# Interface edits in an antibody Fv against a bacterial ferredoxin

The surface that this antibody Fv covers on its target, a ferredoxin from Pseudomonadota, combines short helical segments with a loop rich in glycine and cysteine. Hydrophobic side chains lie among charged ones and stretches of exposed backbone.

Target sequence: MAKLIFKTSEGDKETVLNKGERVLAAAYKLGLDADGFGECGGNCVCSTCHVFVEKGLELFPESTPAEEDLLDTVFTYQENSRLACQLMLKEETDEVIIELPSA

Starting Fv: VH: EVQLQQSGAELVRPGALVKLSCKASGFTYSAIIIHWVKQRPEQGLEWIGWISPARGTTIYDPRFRGKASITADTSSNTAYLQLSSLTSEDAAVYYCATFNFFDTPATFYWGQGTTLTVSA VL: DIQMTQSPSSLFASLGGKVTITCKASQDIGNNIAWFQHKPGKGPRLLIHYASALEPGIPSRFSGSGSGRDYSFSISNLEPEDIATYYCLQDINGYTFGGGTKLEIK

Folding the sequences together gives this model.
Amino acid sequence: MAKLIFKTSEGDKETVLNKGERVLAAAYKLGLDADGFGECGGNCVCSTCHVFVEKGLELFPESTPAEEDLLDTVFTYQENSRLACQLMLKEETDEVIIELPSA
Amino acid sequence: EVQLQQSGAELVRPGALVKLSCKASGFTYSAIIIHWVKQRPEQGLEWIGWISPARGTTIYDPRFRGKASITADTSSNTAYLQLSSLTSEDAAVYYCATFNFFDTPATFYWGQGTTLTVSA
Amino acid sequence: DIQMTQSPSSLFASLGGKVTITCKASQDIGNNIAWFQHKPGKGPRLLIHYASALEPGIPSRFSGSGSGRDYSFSISNLEPEDIATYYCLQDINGYTFGGGTKLEIK
Repeated sequence: MAKLIFKTSEGDKETVLNKGERVLAAAYKLGLDADGFGECGGNCVCSTCHVFVEKGLELFPESTPAEEDLLDTVFTYQENSRLACQLMLKEETDEVIIELPSA
Repeated sequence: EVQLQQSGAELVRPGALVKLSCKASGFTYSAIIIHWVKQRPEQGLEWIGWISPARGTTIYDPRFRGKASITADTSSNTAYLQLSSLTSEDAAVYYCATFNFFDTPATFYWGQGTTLTVSA
Repeated sequence: DIQMTQSPSSLFASLGGKVTITCKASQDIGNNIAWFQHKPGKGPRLLIHYASALEPGIPSRFSGSGSGRDYSFSISNLEPEDIATYYCLQDINGYTFGGGTKLEIK
């Protein structure tokens, strides 16, 4: 498991991320889906679950072509950009830090 | 617990139109995606498309464009599959399904299936 | 549009034997594949998700493996209850089933 911190425009939100869990599921548990975040429900056909992985990027699977195609359309893309629906924790760690893009 | 309740069996004539329903209940997330799947004995499972009842967004497999129309009632998370210009090729069992990636382990929920018979 | 090519389309096997079914994806799907058992008159039953993760209550004689584009599903020590059609499903983008494999046991 890991302590998962979401950095949002309204402050930090904290929960637990277990091995095999996806960051999108944790965001839903914290109610972060109210503004259209994760609109496609994890089907990887939209980019509304775009996040920045500030700490722990290496603990998630490498992006697939489907994820990369969607990220190519994101205006705020950075090297640590991922889709939260594709971030399934592979290994236990102390902490993972995810930043949500500002609206 | 997520449950999918499908409408009852249909017997229809060639050239007619039919509308099948699938109601999702017991969900814990703000959005749920309903998939429609066709099953014929010798053809296996064929994905038709999906809809988000909350958002109204739909996606179709190209093989079903012009045949299938997927709609939803956004207030009740009920999806509908409408099939037009029915032929013997449309006689099948139709399933609705939803996939919950967020259970540990991930879970898939299937409706009980709706049998569509097309009488010559 | 991710396509899943499942092989073979049908199998004949003996009780106690082993069968292997394969699915090839048209692109890397990152282990985002599930395997289902479907029997007439019942809804499909999830056996394996994420390529190799066995669902609770599923016997350990069912297994899955693979990576990238190439995935395998096996049933060992075949029993009469295993007569069914088996499907792979990619679950990363738009969900696509393989063509299915009908298993018959002599």

All structures and effects on binding described here are computed by a predictive model rather than measured. Numbering is sequential along each chain and follows no antibody scheme. Binder residues are marked heavy-chain or light-chain, and unmarked residues belong to the target. Each trial is made on the best design so far, called the baseline, and compared with it.

## CDR-H3 and the light-chain loops

Trial 1 combines heavy-chain F102L with light-chain G30N and Y50K. Heavy-chain Phe102 in CDR-H3 rests against Ala25, light-chain Gly30 in CDR-L1 grazes Thr64, and light-chain Tyr50 in CDR-L2 lies on Met88. The predicted verdict is a loss, and the baseline stands. The variant cannot be placed reliably on the target, so its contacts are unknown and no single edit can be blamed.

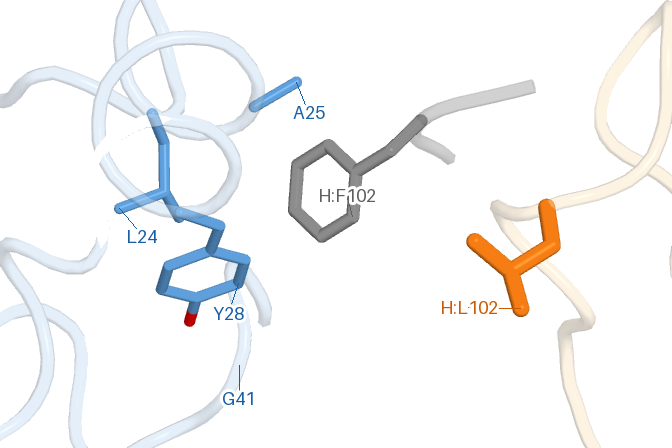
Heavy-chain F102L is laid onto the earlier design's pose, with the old side chain in gray, the new one in orange and target Leu24, Ala25, Tyr28 and Gly41 in blue. In every panel, a dashed line is a polar contact in that particular model; only those that persist from model to model count as bonds in the text.

Trial 2 makes heavy-chain F102M alone, again replacing the ring that meets Ala25. This variant is predicted to bind better and becomes the baseline. Methionine keeps Ala25 and extends along the helix to Tyr28 and Lys29, while heavy-chain Phe101 also settles against Ala25. A flexible, unbranched side chain probably follows the helical surface more closely than a rigid ring.

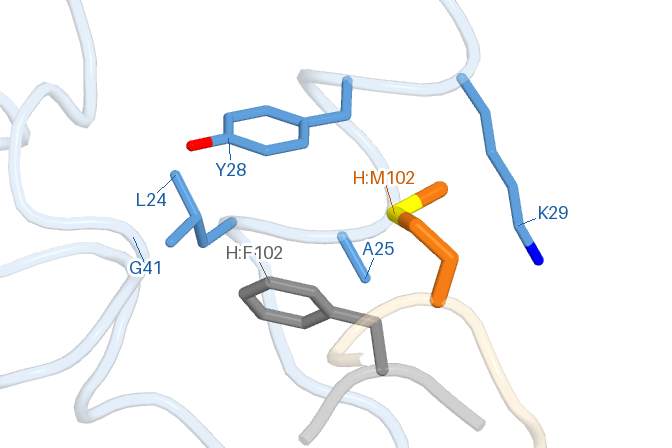
Heavy-chain F102M is shown with Leu24, Ala25, Tyr28, Lys29 and Gly41.

Trial 3 introduces light-chain G30D where glycine lightly brushes Thr64. With this edit included, the binder is expected to underperform the baseline, and glycine stays. No dependable pose emerges. Repulsion from nearby Glu62 is possible, but the variant carrying neutral asparagine here also lacks a clear pose, so a need for glycine's small size or backbone freedom would fit both trials.

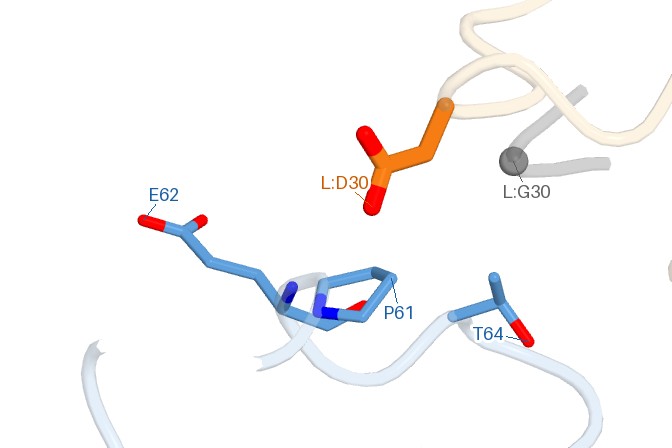
Light-chain G30D is shown with Pro61, Glu62 and Thr64.

Trial 4 makes light-chain N93S in CDR-L3, where asparagine forms a hydrogen bond to the backbone of Cys44. The computed verdict is neutral, and the edit is not kept. Serine loses the bond and only skims Asn43, Cys44 and Ala66, which suggests that the asparagine bond brings little net benefit.

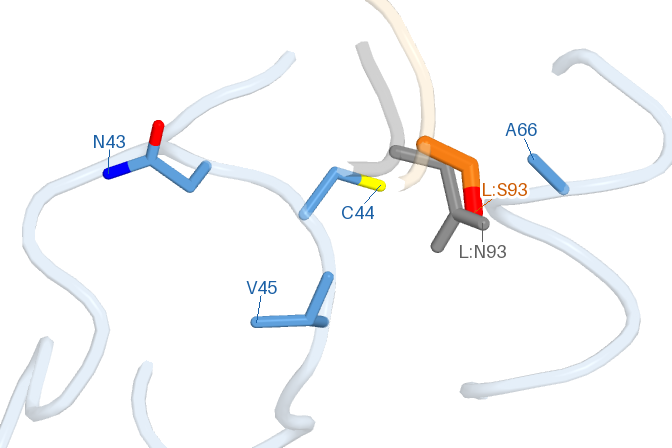
Light-chain N93S is shown with Asn43, Cys44, Val45 and Ala66.

Trial 5, light-chain N93G, removes the same Cys44-bonded side chain altogether. The resulting variant is modelled to bind better and is carried forward. The glycine backbone now forms a hydrogen bond with the backbone of Asn43. Glycine may permit a close approach or a conformation that neither asparagine nor serine readily allows.

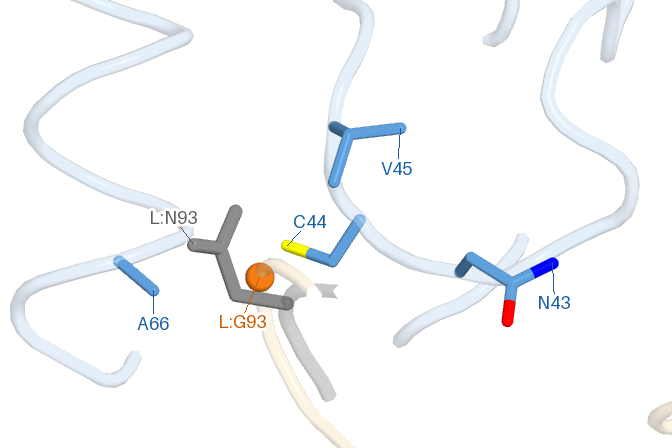
Light-chain N93G is shown with Asn43, Cys44, Val45 and Ala66.

## The heavy chain over the helix and cysteine-rich loop

Trial 6 combines heavy-chain S30F, A31N and I33L in CDR-H1. The original serine grazes Asp33, the alanine rests on Tyr28 and the isoleucine lies against Cys40. With these edits included, the binder is predicted to outbind the baseline, and all three are kept.

Heavy-chain Asn31 forms a hydrogen bond to Tyr28 and lies against Gly38 and Glu39, while heavy-chain Leu33 covers both Cys40 and Asn43. Heavy-chain Phe30 still only grazes Asp33. Elsewhere, heavy-chain Trp50 loses Cys40 and heavy-chain Ile59 loses Val45. Bridging the target's helix and loop plausibly outweighs these losses, although the edits cannot be credited separately.

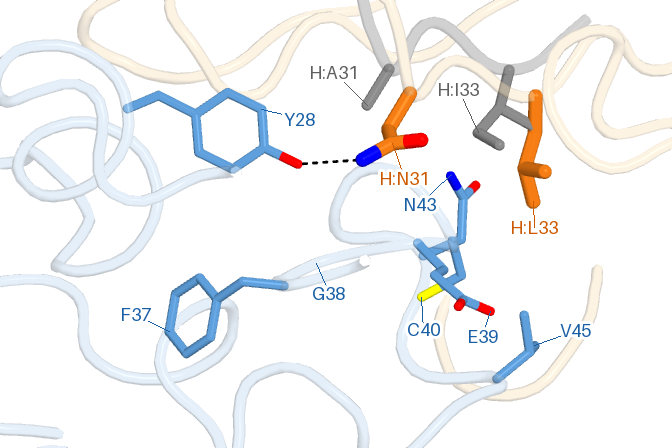
Heavy-chain A31N and I33L are shown with Tyr28, Gly38, Glu39, Cys40 and Asn43.

Trial 7 joins heavy-chain F101W and P105T with light-chain N32S. Heavy-chain Phe101 nestles among Leu24, Ala25, Tyr28 and Gly41, heavy-chain Pro105 has no persistent contact, and light-chain Asn32 skims Arg22, Thr64 and Gln86. The predicted verdict is a loss, and none is retained.

Tryptophan gives up Tyr28 and adds Arg22 and Gly42, threonine stays clear of the target, and serine only brushes Gln86. CDR-H1 gains hydrogen bonds to Asp33 and Gly38 but loses packing against Gly38, Glu39 and Asn43. The larger ring may shift the heavy chain, though this trial does not isolate it.

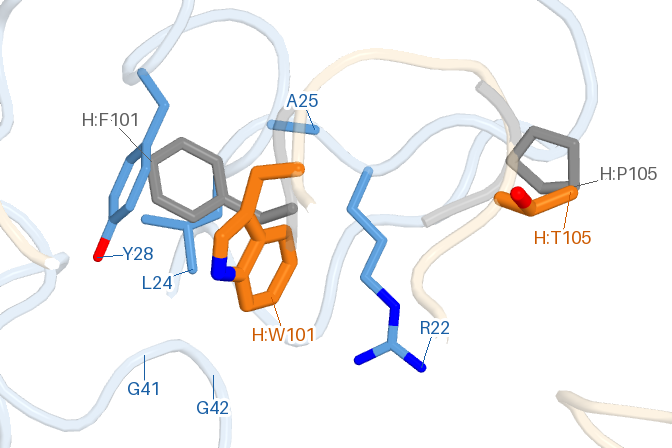
Heavy-chain F101W and P105T are shown with Arg22, Leu24, Ala25, Tyr28, Gly41 and Gly42, the old binder laid onto the new pose.

## CDR-H2 and Glu39

Trial 8 places heavy-chain S52K where serine makes only glancing contact with Glu39. This variant is predicted to bind worse and is set aside. Lysine forms a salt bridge with Glu39, but heavy-chain Met102 loses its contact with Lys29. Accommodating and desolvating the long charged side chain may cost more than the ion pair returns.

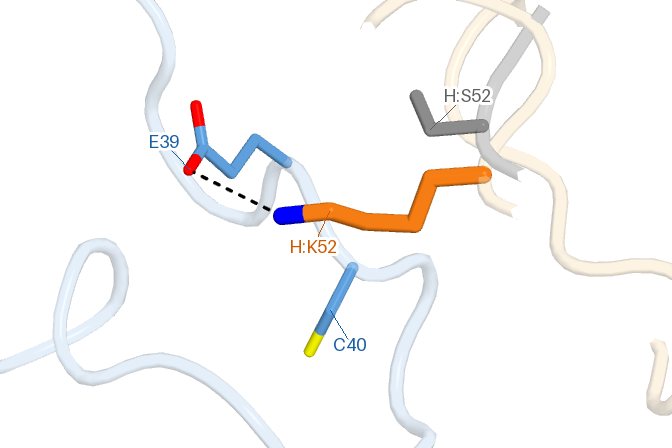
Heavy-chain S52K is shown with Glu39 and Cys40.

Trial 9 makes heavy-chain A54R at an alanine with no lasting target contact. As long as this edit is present, the binder is expected to outperform the baseline, so it is adopted. Arginine makes no lasting contact either, and the contacts do not explain the gain. Long-range attraction to this acidic target is one possibility.

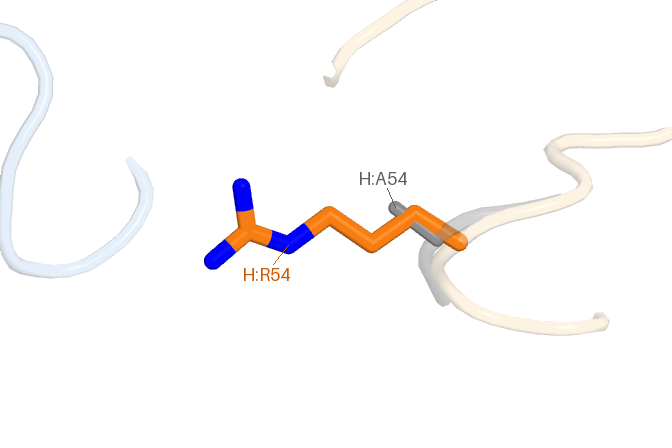
Heavy-chain A54R is shown with no target residue close enough to be drawn.

Trial 10 returns to the serine at the edge of Glu39 with heavy-chain S52N. The computed verdict is a loss, and serine remains. Asparagine bonds to the Glu39 backbone, heavy-chain Trp50 regains Cys40, and heavy-chain Asn31 trades Glu39 for packing against Tyr28 and a bond to the Gly38 backbone. Meanwhile Asn43 loses both its packing with heavy-chain Leu33 and its hydrogen bond with heavy-chain His35. As with lysine, a larger side chain seems to gain a local bond by disturbing the fit elsewhere.

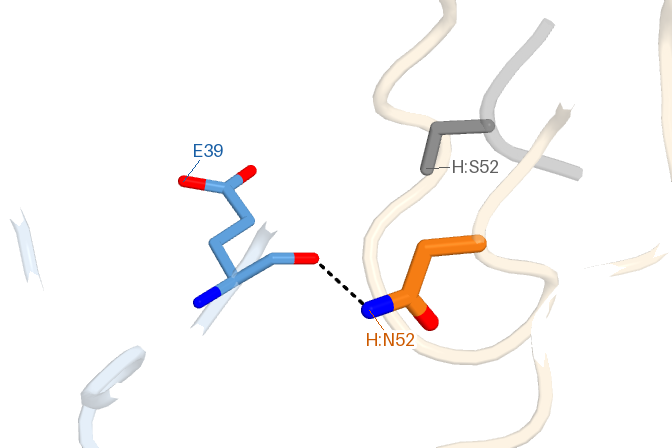
Heavy-chain S52N is shown with Glu39.

Trial 11, heavy-chain R55Q, replaces an arginine that lies along Glu39 and forms a salt bridge with it. The variant is predicted to bind about as well as the baseline, which is unchanged. Glutamine keeps the packing without the salt bridge, and heavy-chain Thr104 loses Gly20. The ion pair appears dispensable, perhaps because water competes for both charges.

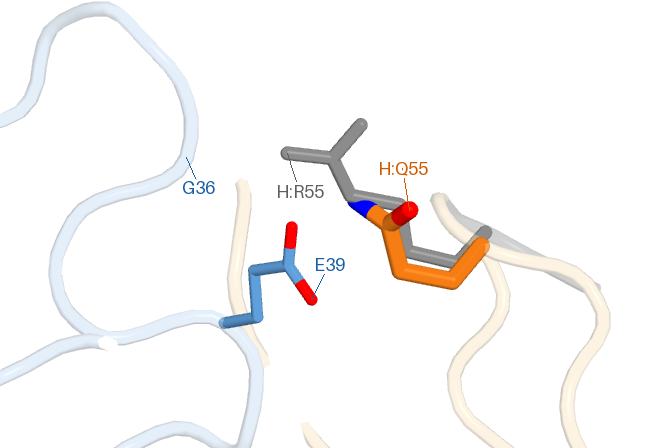
Heavy-chain R55Q is shown with Gly36 and Glu39.

## The surface around Arg22 and Tyr28

Trial 12 makes light-chain N32H in CDR-L1, where asparagine sits loosely beside Arg22, Thr64 and Gln86. With histidine included, predicted binding tracks the baseline closely, and asparagine is retained. Histidine forms a hydrogen bond to Gln86, and heavy-chain Phe99 gains contact with Arg22. The new bond may simply replace one that Gln86 would otherwise make with water.

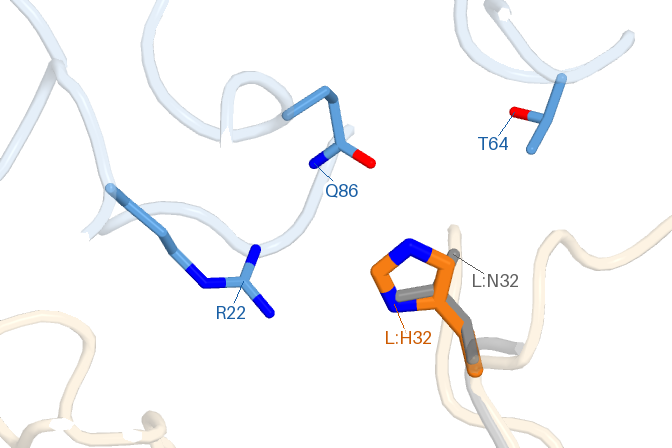
Light-chain N32H is shown with Arg22, Thr64 and Gln86.

Trial 13, heavy-chain Y29F, removes the hydroxyl from a CDR-H1 tyrosine that leans on the target's Tyr28. The predicted verdict is a large loss, and the edit is dropped. Phenylalanine holds no stable contact with the target. Heavy-chain Asn31 also loses its bond to Tyr28 and its packing against Glu39, and heavy-chain Phe99 leaves Gly42. The hydroxyl may help position the ring and its loop, although no hydrogen bond from it to the target is evident.

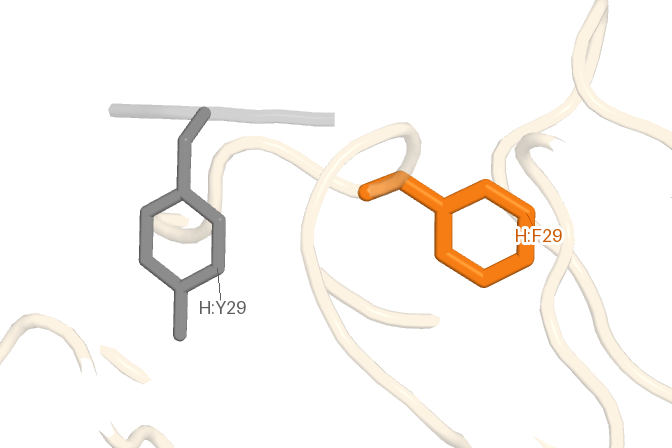
Heavy-chain Y29F is shown with the old binder laid onto the new pose and no target residue near enough to draw.

Trial 14, heavy-chain F101Y, adds a hydroxyl to the ring seated among Leu24, Ala25, Tyr28 and Gly41. This variant is modelled to bind worse, so phenylalanine stays. Tyrosine leaves that site for Arg22, Gly42 and Asn43, while heavy-chain Asn31 gains a bond to the Gly38 backbone. Tyrosine and tryptophan both lose Tyr28 and move toward Arg22, suggesting that this largely nonpolar site poorly accommodates a larger, more polar ring.

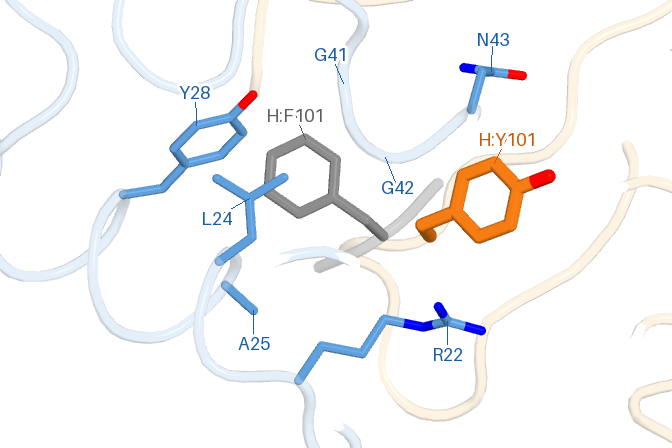
Heavy-chain F101Y is shown with Arg22, Leu24, Ala25, Tyr28, Gly41, Gly42 and Asn43.

Trial 15 makes heavy-chain Y29N, exchanging the ring that meets Tyr28 for a short amide. With this edit in place, the binder is expected to fall short of the baseline, and tyrosine is kept. Asparagine does not engage the target steadily. Heavy-chain Met102 gains Arg22 and Leu24, and light-chain Asn32 bonds to Arg22, but heavy-chain Leu33 and His35 release Asn43 and heavy-chain Phe99 releases Gly42. Neither a bare ring nor a short polar group substitutes for tyrosine, so the position probably needs both its reach and its hydroxyl.

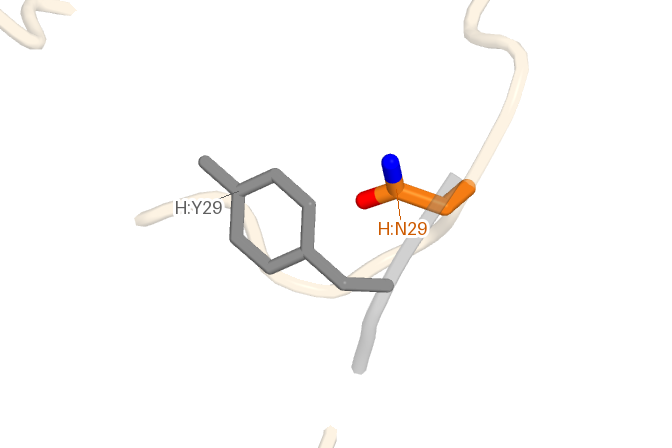
Heavy-chain Y29N is shown with the old binder laid onto the new pose and no target residue within drawing distance.

Trial 16 makes heavy-chain T104V in CDR-H3, where threonine lies against Gly20 and Glu21. The computed verdict is a gain, and the edit is kept. Valine touches the same residues, so the contacts alone do not account for the difference. It replaces a hydroxyl with a methyl group in nearly the same shape, which may lower the cost of shedding water on binding.

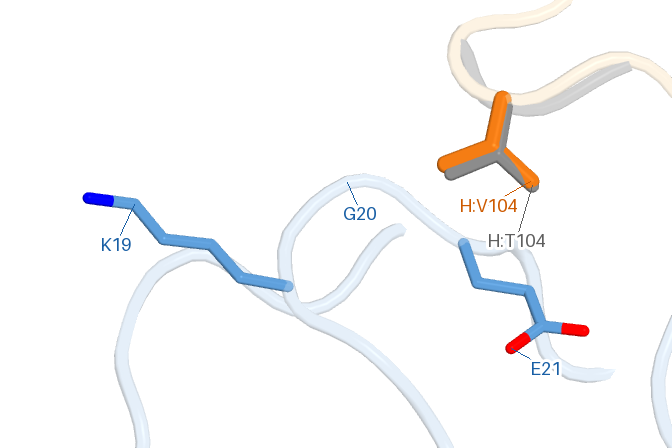
Heavy-chain T104V is shown with Lys19, Gly20 and Glu21.

## The whole interface

The best design is that of trial 16, which carries heavy-chain S30F, A31N, I33L, A54R, F102M and T104V together with light-chain N93G. It is predicted to bind far better than the starting Fv, and its interface is modelled with confidence.

Final Fv: VH: EVQLQQSGAELVRPGALVKLSCKASGFTYFNILIHWVKQRPEQGLEWIGWISPRRGTTIYDPRFRGKASITADTSSNTAYLQLSSLTSEDAAVYYCATFNFMDVPATFYWGQGTTLTVSA VL: DIQMTQSPSSLFASLGGKVTITCKASQDIGNNIAWFQHKPGKGPRLLIHYASALEPGIPSRFSGSGSGRDYSFSISNLEPEDIATYYCLQDIGGYTFGGGTKLEIK

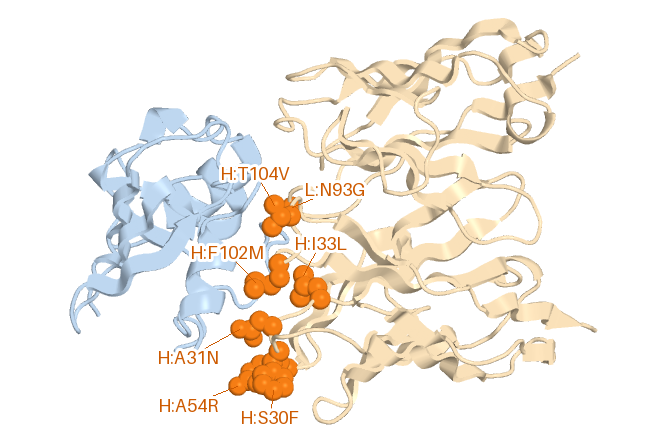
The final complex is shown with the target in pale blue, the binder in pale orange and the side chains that differ from the start as orange spheres.

The predictions favor a binder that holds the helix around Tyr28 and the loop around Asn43 at once. On the helix, they favor tyrosine at heavy-chain 29, phenylalanine at heavy-chain 101 and flexible methionine at heavy-chain 102, with nonpolar valine at heavy-chain 104 over the adjoining Gly20 and Glu21. On the loop, they favor heavy-chain Asn31 and Leu33, tested only together with heavy-chain Phe30, as well as a small residue at heavy-chain 52 and a glycine at light-chain 93 that pairs backbone with backbone. Arginine is preferred to alanine at heavy-chain 54 despite making no steady contact.

Heavy-chain His35, Trp50 and Phe99 complete the modelled hold on the loop, and light-chain Asp28, Tyr50 and Ile92 reach Pro65, Met88 and Cys44 respectively, although none of these is tested alone.

The predictions disfavor replacing heavy-chain Tyr29, even with phenylalanine, enlarging heavy-chain Phe101 or Ser52, and putting an acidic side chain in place of light-chain Gly30. Added hydrogen bonds or salt bridges to Glu39 or Gln86 bring no predicted gain in binding, and at Glu39 they come with lost packing elsewhere and a worse outcome.